The starting design is a helical minibinder of 80 residues, set against a PemK/MazF family toxin of a type II toxin-antitoxin system from a Chloroflexota bacterium.

Target sequence: MMNGWLSGHLCLTFVRRGNSNVVGDLVLAPLPFTDLSELKVRPVVVVADVGMRDWIVCQITSRWPERMLRIQIADSDLHNGNIRVISYARPDRIFTLNERVFRRTLGRLTDAKRDEILAAVRNLF

Starting binder sequence: MSYRKRMRKKAKKHKKKHPKEFKKQKKKNSKLIKKYWTPENALDLLDALKKAGLISKDILLFLYELVREIFGLSDDDDDD

In silico complex, binder last:
């Protein structure tokens, strides 16, 4: 397994530190582990602007939980960039992060996949 | 009065006015909140969800009270 996070393959590596953190972007960001309070850098999808450079993000994972809602992300779901491992957005795993903790942009979702994830987040409530 | 104090008062009133709907929200969302949210972040996440237009004000108020119940947050201590 290629480590489940796209960190080992830098296909979408650090092109520039511009202002590219927008809704629909895949970025690497520090998130806590579910079972422990350790922070690790993981891929997330930016799903909503909160203002003041805060964003709502949705965790991405390569593992398939048996009973959790998951939205598959394949290479065809990216405008540009490449995911070597089929990944899943977890709309039930959402966080608020300030953009200054974002590490690297991995790519950008198609509008259709972005909207699918946003709808799933809305439907949780 | 601080924002959080005002919101908690509104949320308590909202639950009292709509106990049946609160029970539906509790059934729908308790497992998600218990499993994936934390006491430190839960209210900030709710404020963010409302600000981003992902939840309504009615839902925000129900979930404010639900988060307080789930994490054992004190009504009487956090006001000042």
């Amino acid at each position: 397994m290629m480590n489940g996070w796209l960190s080992g393959h830098l296909c979408l590596t650090f092109v520039r530190r511009g202002n590219s953190n927008v809704v629909g972007d895949l970025v690497l960001a520090p998130l806590p582990f579910t079972d422990l309070s350790e922070l690790k850098v993981r891929p997330v999808v930016v799903v909503a602007d909160v203002g003041m450079r805060d964003w709502i993000v949705c965790q991405i994972t390569s593992r398939w939980p048996e009973r959790m809602l998951r939205i598959q992300i394949a290479d065809s779901d990216l405008h540009n960039g490449n995911i070597r491992v089929i990944s899943y957005a977890r709309p039930d795993r959402i966080f608020t992060l300030n953009e200054r903790v974002f590490r690297r942009t991995l790519g950008r979702l198609t509008d259709a996949k972005r909207d699918e994830i946003l709808a799933a987040v809305r439907n949780l409530f | 009065m601080s924002y959080r104090k005002r919101m908690r008062k509104k949320a308590k009133k909202h639950k009292k006015k709509h106990p049946k709907e609160f029970k539906k929200q509790k059934k729908k969302n308790s497992k998600l909140i218990k499993k994936y949210w934390t006491p430190e972040n839960a209210l900030d996440l709710l404020d963010a969800l409302k600000k981003a237009g992902l939840i309504s004000k009615d839902i925000l108020l129900f979930l404010y009270e639900l988060v307080r119940e789930i994490f054992g947050l004190s009504d009487d201590d956090d006001d000042d």

Binder residues W37, L49, I55 and L63 gather around the target's last residue, F125, while K28 hydrogen-bonds to its backbone. The binder's second helix lies along target R90, D92, R93 and L124, and its third covers target V50, I56 and I94. Nothing here has been made or tested; structures and outcomes alike are computed. Each step is compared with the parent, the best design so far.

The first step combines K28I and L54D. Binder K28 touches target F125 as well as bonding to its backbone, and L54, in a loop, rests against target R122. Our model estimates that the pair greatly diminishes binding. No reliable pose emerges. Isoleucine cannot donate the hydrogen bond and aspartate offers little nonpolar surface, so either could be responsible.

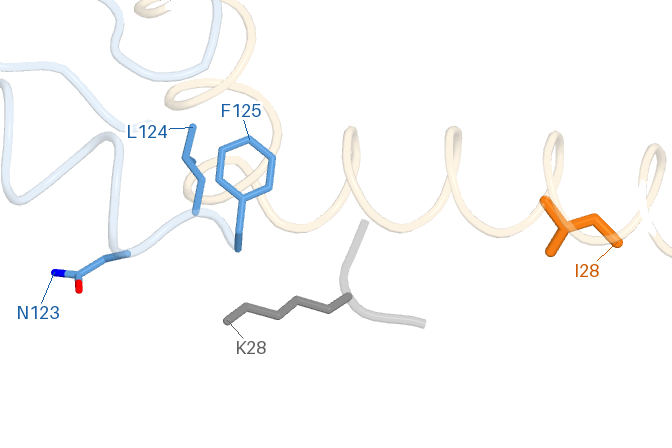
K28I overlaid on the parent's pose near target N123, L124 and F125, with the old side chain gray, the new one orange and target residues blue. In every panel, a dashed line is a polar contact in that particular model; the text counts only contacts that most of the models share.

The second step pairs Q25R, at a second-helix residue that grazes target F125, with K28E, which replaces the hydrogen-bonding lysine. The combination is predicted to weaken binding severely. R25 still only grazes F125, and E28 makes no lasting contact. A carboxylate is probably a poor partner for the oxygens at the end of the target chain.

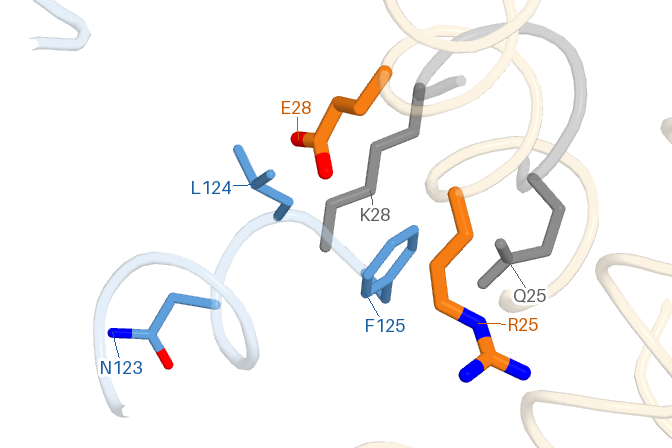
K28E and Q25R beside target N123, L124 and F125.

N29L changes a second-helix asparagine that just brushes target L124 and F125. The computed verdict is beneficial. The leucine settles against F125, probably adding nonpolar cover to the aromatic ring, and this variant becomes the parent.

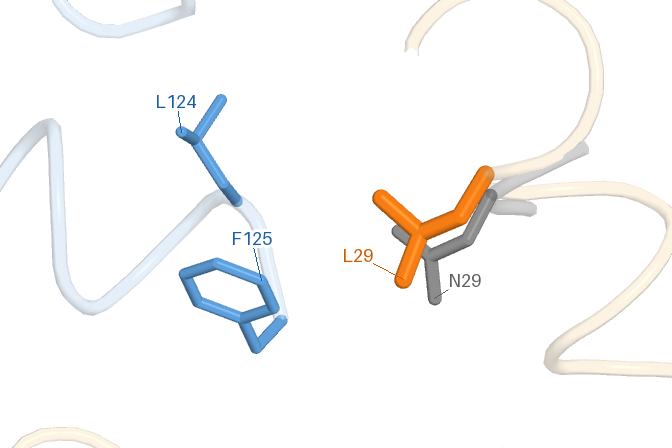
N29L beside target L124 and F125.

L32V and L45F alter two binder leucines: L32 lies against target D92 and L124, and L45, on the third helix, against target I94 and F95. The thing to know about this pair is that it sharply weakens the predicted interaction. The binder has no dependable placement. Valine may fall short of its partners, or the rigid phenyl ring may crowd its site.

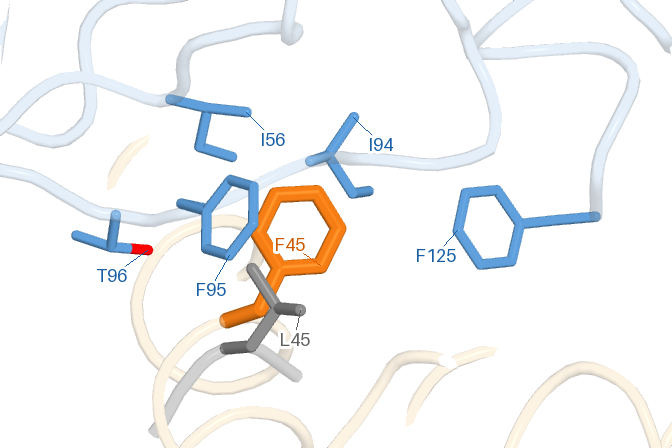
L45F overlaid on the parent's pose among target I56, I94, F95, T96 and F125.

Next, L32E replaces the same leucine beside target D92 and L124, and I55M replaces a loop residue touching target F125. The model estimates a steep loss of binding. With no trustworthy pose, the cause is uncertain, although a glutamate next to D92 would bring like charges together.

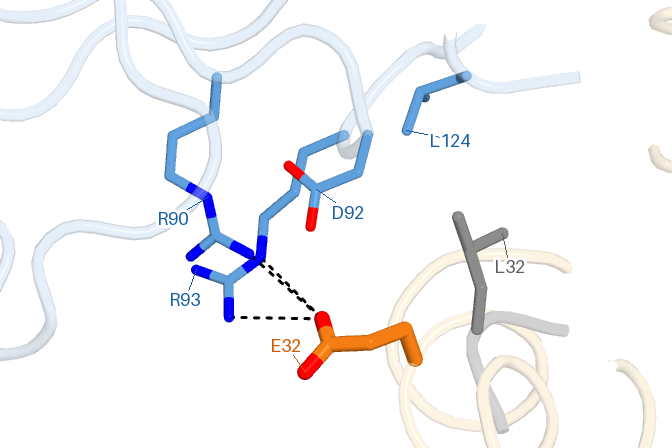
L32E near target R90, D92, R93 and L124.

L32R and I55K put positive charges at those two positions, facing target D92 and L124 and target F125 respectively. They are predicted to weaken binding greatly. Again the pose is unresolved. Arginine might pair with D92, but burying charge against L124 or F125 plausibly costs more than it returns.

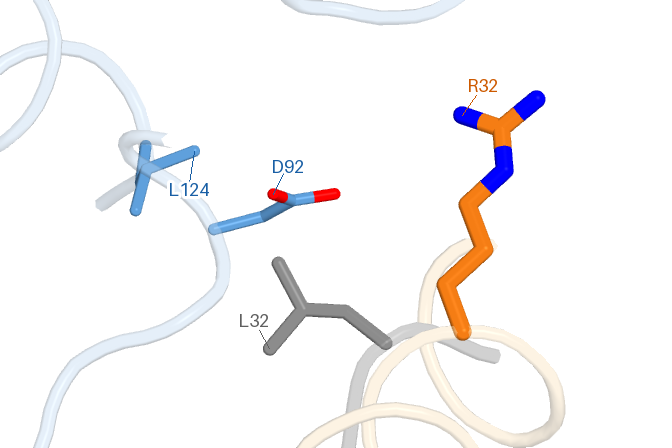
L32R overlaid on the parent's pose beside target D92 and L124.

E40L and L45M both fall on the binder's third helix, where E40 has no steady partner and L45 touches target I94 and F95. Here the computed verdict is inconsequential. L40 stays clear of the target, M45 keeps both contacts and reaches target T96, and binder K28 gains a hydrogen bond to the backbone of target N123. A flexible nonpolar chain seems acceptable at position 45, but the parent stays.

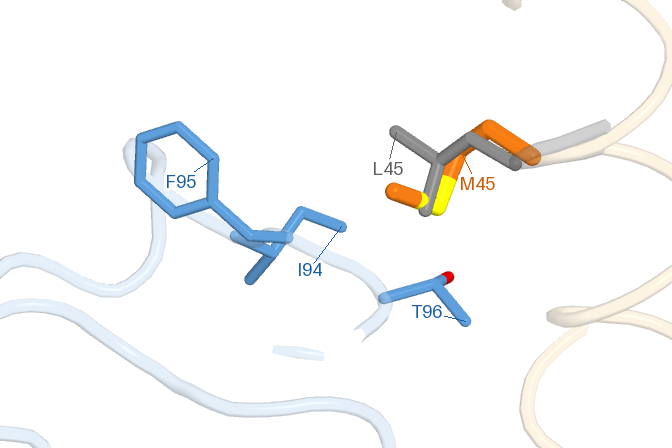
L45M against target I94, F95 and T96.

Q25L and E40L replace two polar residues, neither in steady contact with the target in the parent. This pair weakens the predicted interaction. L25 skims target F125, L40 finds no partner, and binder K28 again bonds to target N123. Meanwhile binder L32 loses target L124, and L45 loses target F95. The new leucines may shift the fit while burying little surface themselves.

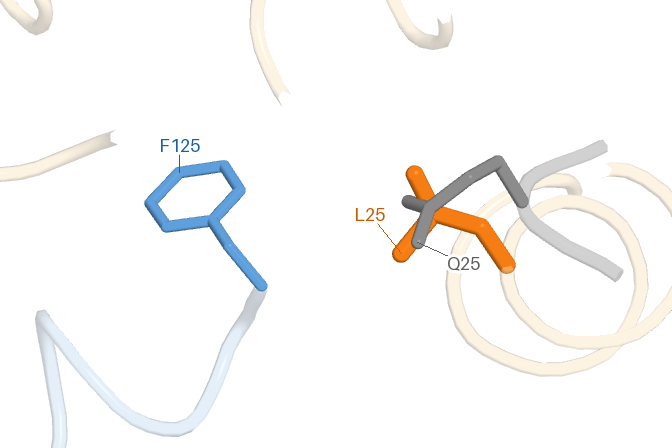
Q25L near target F125.

K28Q and L29D change neighbors on the second helix, one bonded to the backbone of target F125 and the other resting on that residue. Our model estimates much diminished binding. It finds no convincing pose, perhaps because the pair removes a positive charge and puts a negative one on a nonpolar contact.

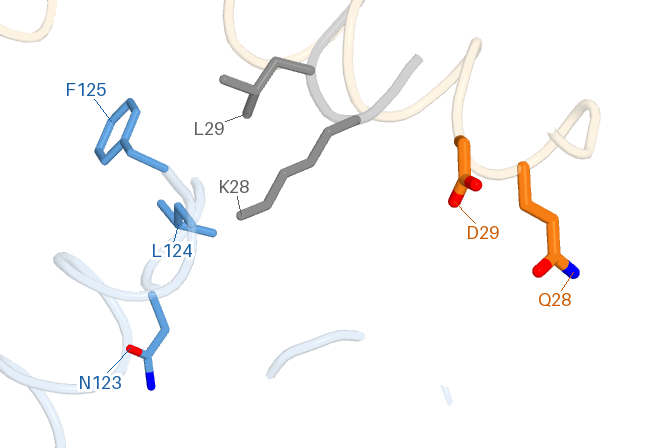
L29D and K28Q overlaid on the parent's pose near target N123, L124 and F125.

K28R exchanges the lysine bonded to target F125 for another cation, while A52D alters a third-helix alanine that lightly touches target A48, D49 and I56. Binding is predicted to fall sharply. The placement is uncertain. Arginine may suit the bond's geometry poorly, or the aspartate may be crowded and repelled by target D49.

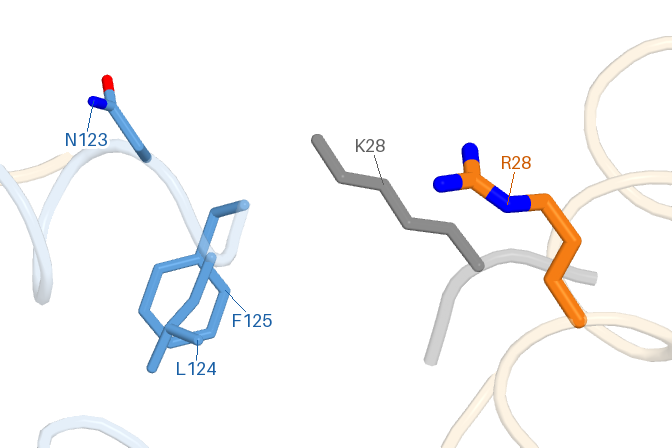
K28R overlaid on the parent's pose near target N123, L124 and F125.

L29N restores the original asparagine where leucine meets target F125, and K51N shortens a third-helix lysine lying on target V50. The computed verdict is strongly detrimental. No reliable pose remains. Undoing the earlier gain probably accounts for some of the loss, and K51N may add to it.

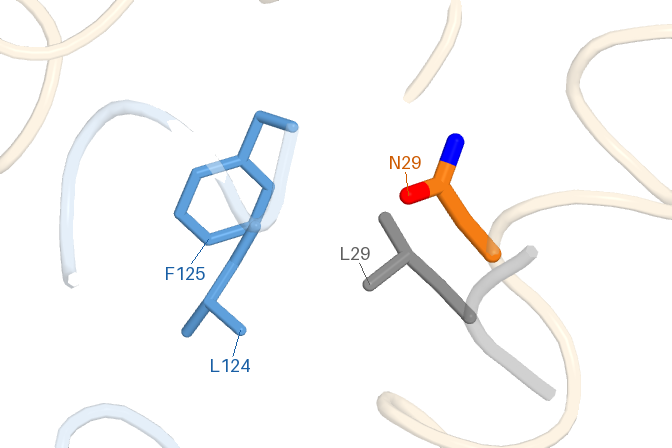
L29N beside target L124 and F125.

W37L and L63W move a tryptophan from a binder loop to the fourth helix; both original residues touch target F125. The exchange greatly weakens the predicted interaction. The model cannot place the binder with confidence. All four side chains are hydrophobic, which suggests that shape matters around F125, or within the binder's own core.

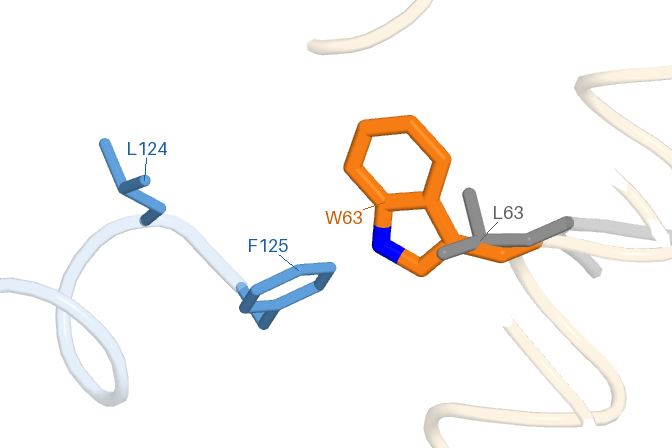
L63W near target L124 and F125.

K28I returns, removing the bond to target F125, this time with E40A at a position without steady target contact. The model estimates a large drop in binding. I28 merely brushes target L124, and A40 has no lasting partner. Since position 40 accepted leucine in the seventh step, losing the lysine is the likelier cause.

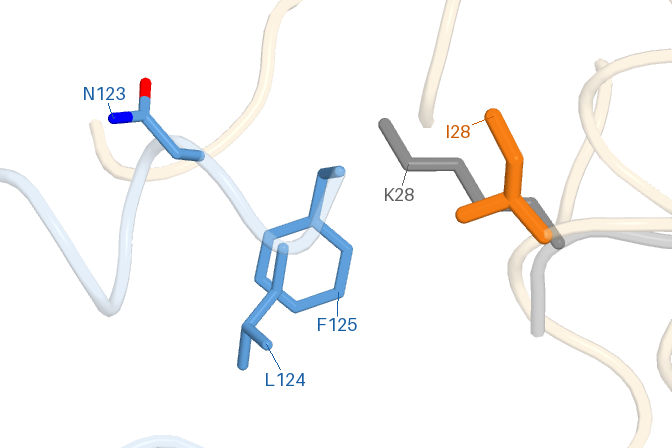
K28I near target N123, L124 and F125.

L45M, at the leucine on target I94 and F95, now accompanies I55Y, at the isoleucine on target F125. The pair is predicted to weaken binding severely. It yields no dependable pose. Methionine was tolerated earlier, so suspicion falls on the tyrosine, which may be too large for the space.

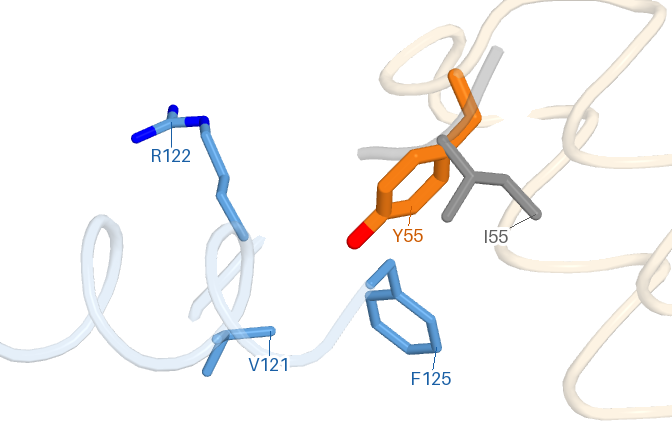
I55Y overlaid on the parent's pose near target V121, R122 and F125.

L32M and L54W replace the leucine against target D92 and L124 and the loop leucine against target R122. The computed verdict is beneficial. M32 keeps both partners, while W54 spreads across target V47, A48, L118, V121 and R122. Binder Y36 loses its hydrogen bond to target R90, and K51 leaves target V50. The broad indole filling a nonpolar patch is the likely gain, though neither mutation is tried alone. Both pass into the new parent.

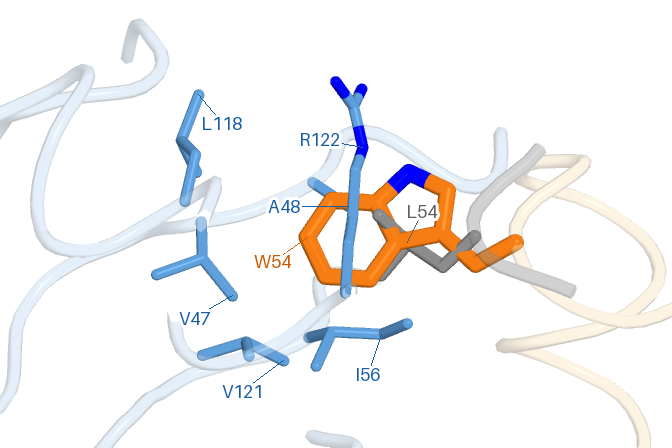
L54W among target V47, A48, I56, L118, V121 and R122.

Y36Q changes a second-helix tyrosine now lying against target W64, D92 and R93, and T38N a loop threonine that grazes target P32, F33, T34 and F95. Together they strengthen the predicted interaction. Q36 hydrogen-bonds to target R90, touches D92 and bonds to R93 through the backbone. N38 settles on target P32 and F95, and binder K51 regains target V50. Glutamine plausibly suits this charged loop, though the credit cannot be divided. Both mutations are carried forward.

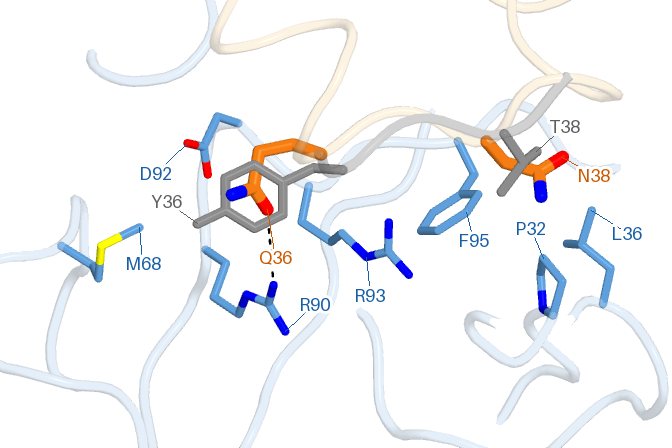
Y36Q and T38N near target P32, R90, D92, R93 and F95.

K51V alone replaces the lysine lying on target V50. Our model estimates that it greatly diminishes binding. No reliable pose is found. Valine, like the asparagine tried earlier, is shorter, uncharged and less suited to a helix. The contacts alone do not explain the loss, since the L32M and L54W variant fared well without this one.

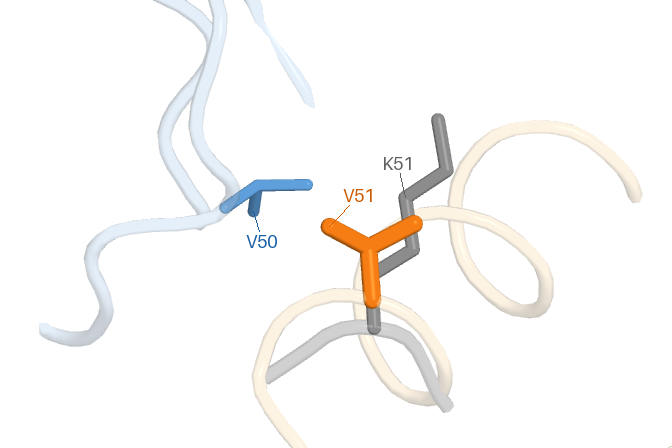
K51V overlaid on the parent's pose beside target V50.

The best design overall carries N29L, L32M, Y36Q, T38N and L54W. It is predicted to bind far better than the starting design, with a confidently modelled interface.

Final binder sequence: MSYRKRMRKKAKKHKKKHPKEFKKQKKKLSKMIKKQWNPENALDLLDALKKAGWISKDILLFLYELVREIFGLSDDDDDD

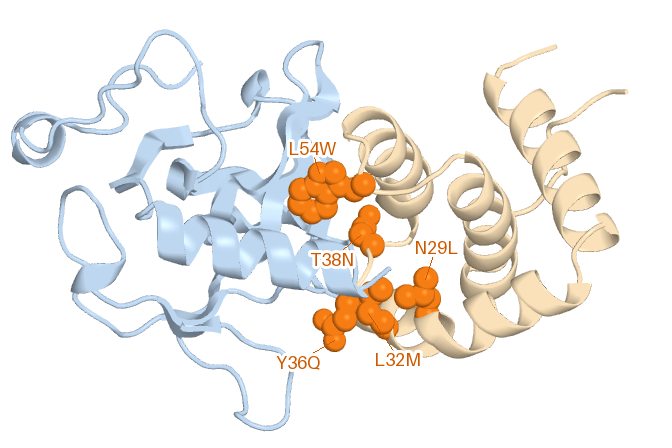
The final complex, with the target pale blue, the binder pale orange and the side chains that differ from the start as orange spheres.

The predictions favor a binder that encloses target F125 in well-fitted hydrophobic side chains, here W37, L49, I55 and L63, with leucine preferred over asparagine at nearby position 29. They favor lysine at binder position 28 to bond to the F125 backbone; every variant replacing it fares much worse, though each carries a second mutation. On the third helix, they favor leucine or methionine at 45 against target I94 and F95, and lysine at 51 over target V50. The best combination also places a broad aromatic at 54 by target L118 and V121, methionine at 32 by target D92, glutamine at 36 toward target R90, and asparagine at 38 on target P32 and F95. The predictions argue against charges at binder positions 29, 32, 52, 54 and 55, extra bulk at 55 or 63, short side chains at 51, and hydrophobic additions that scarcely reach the target.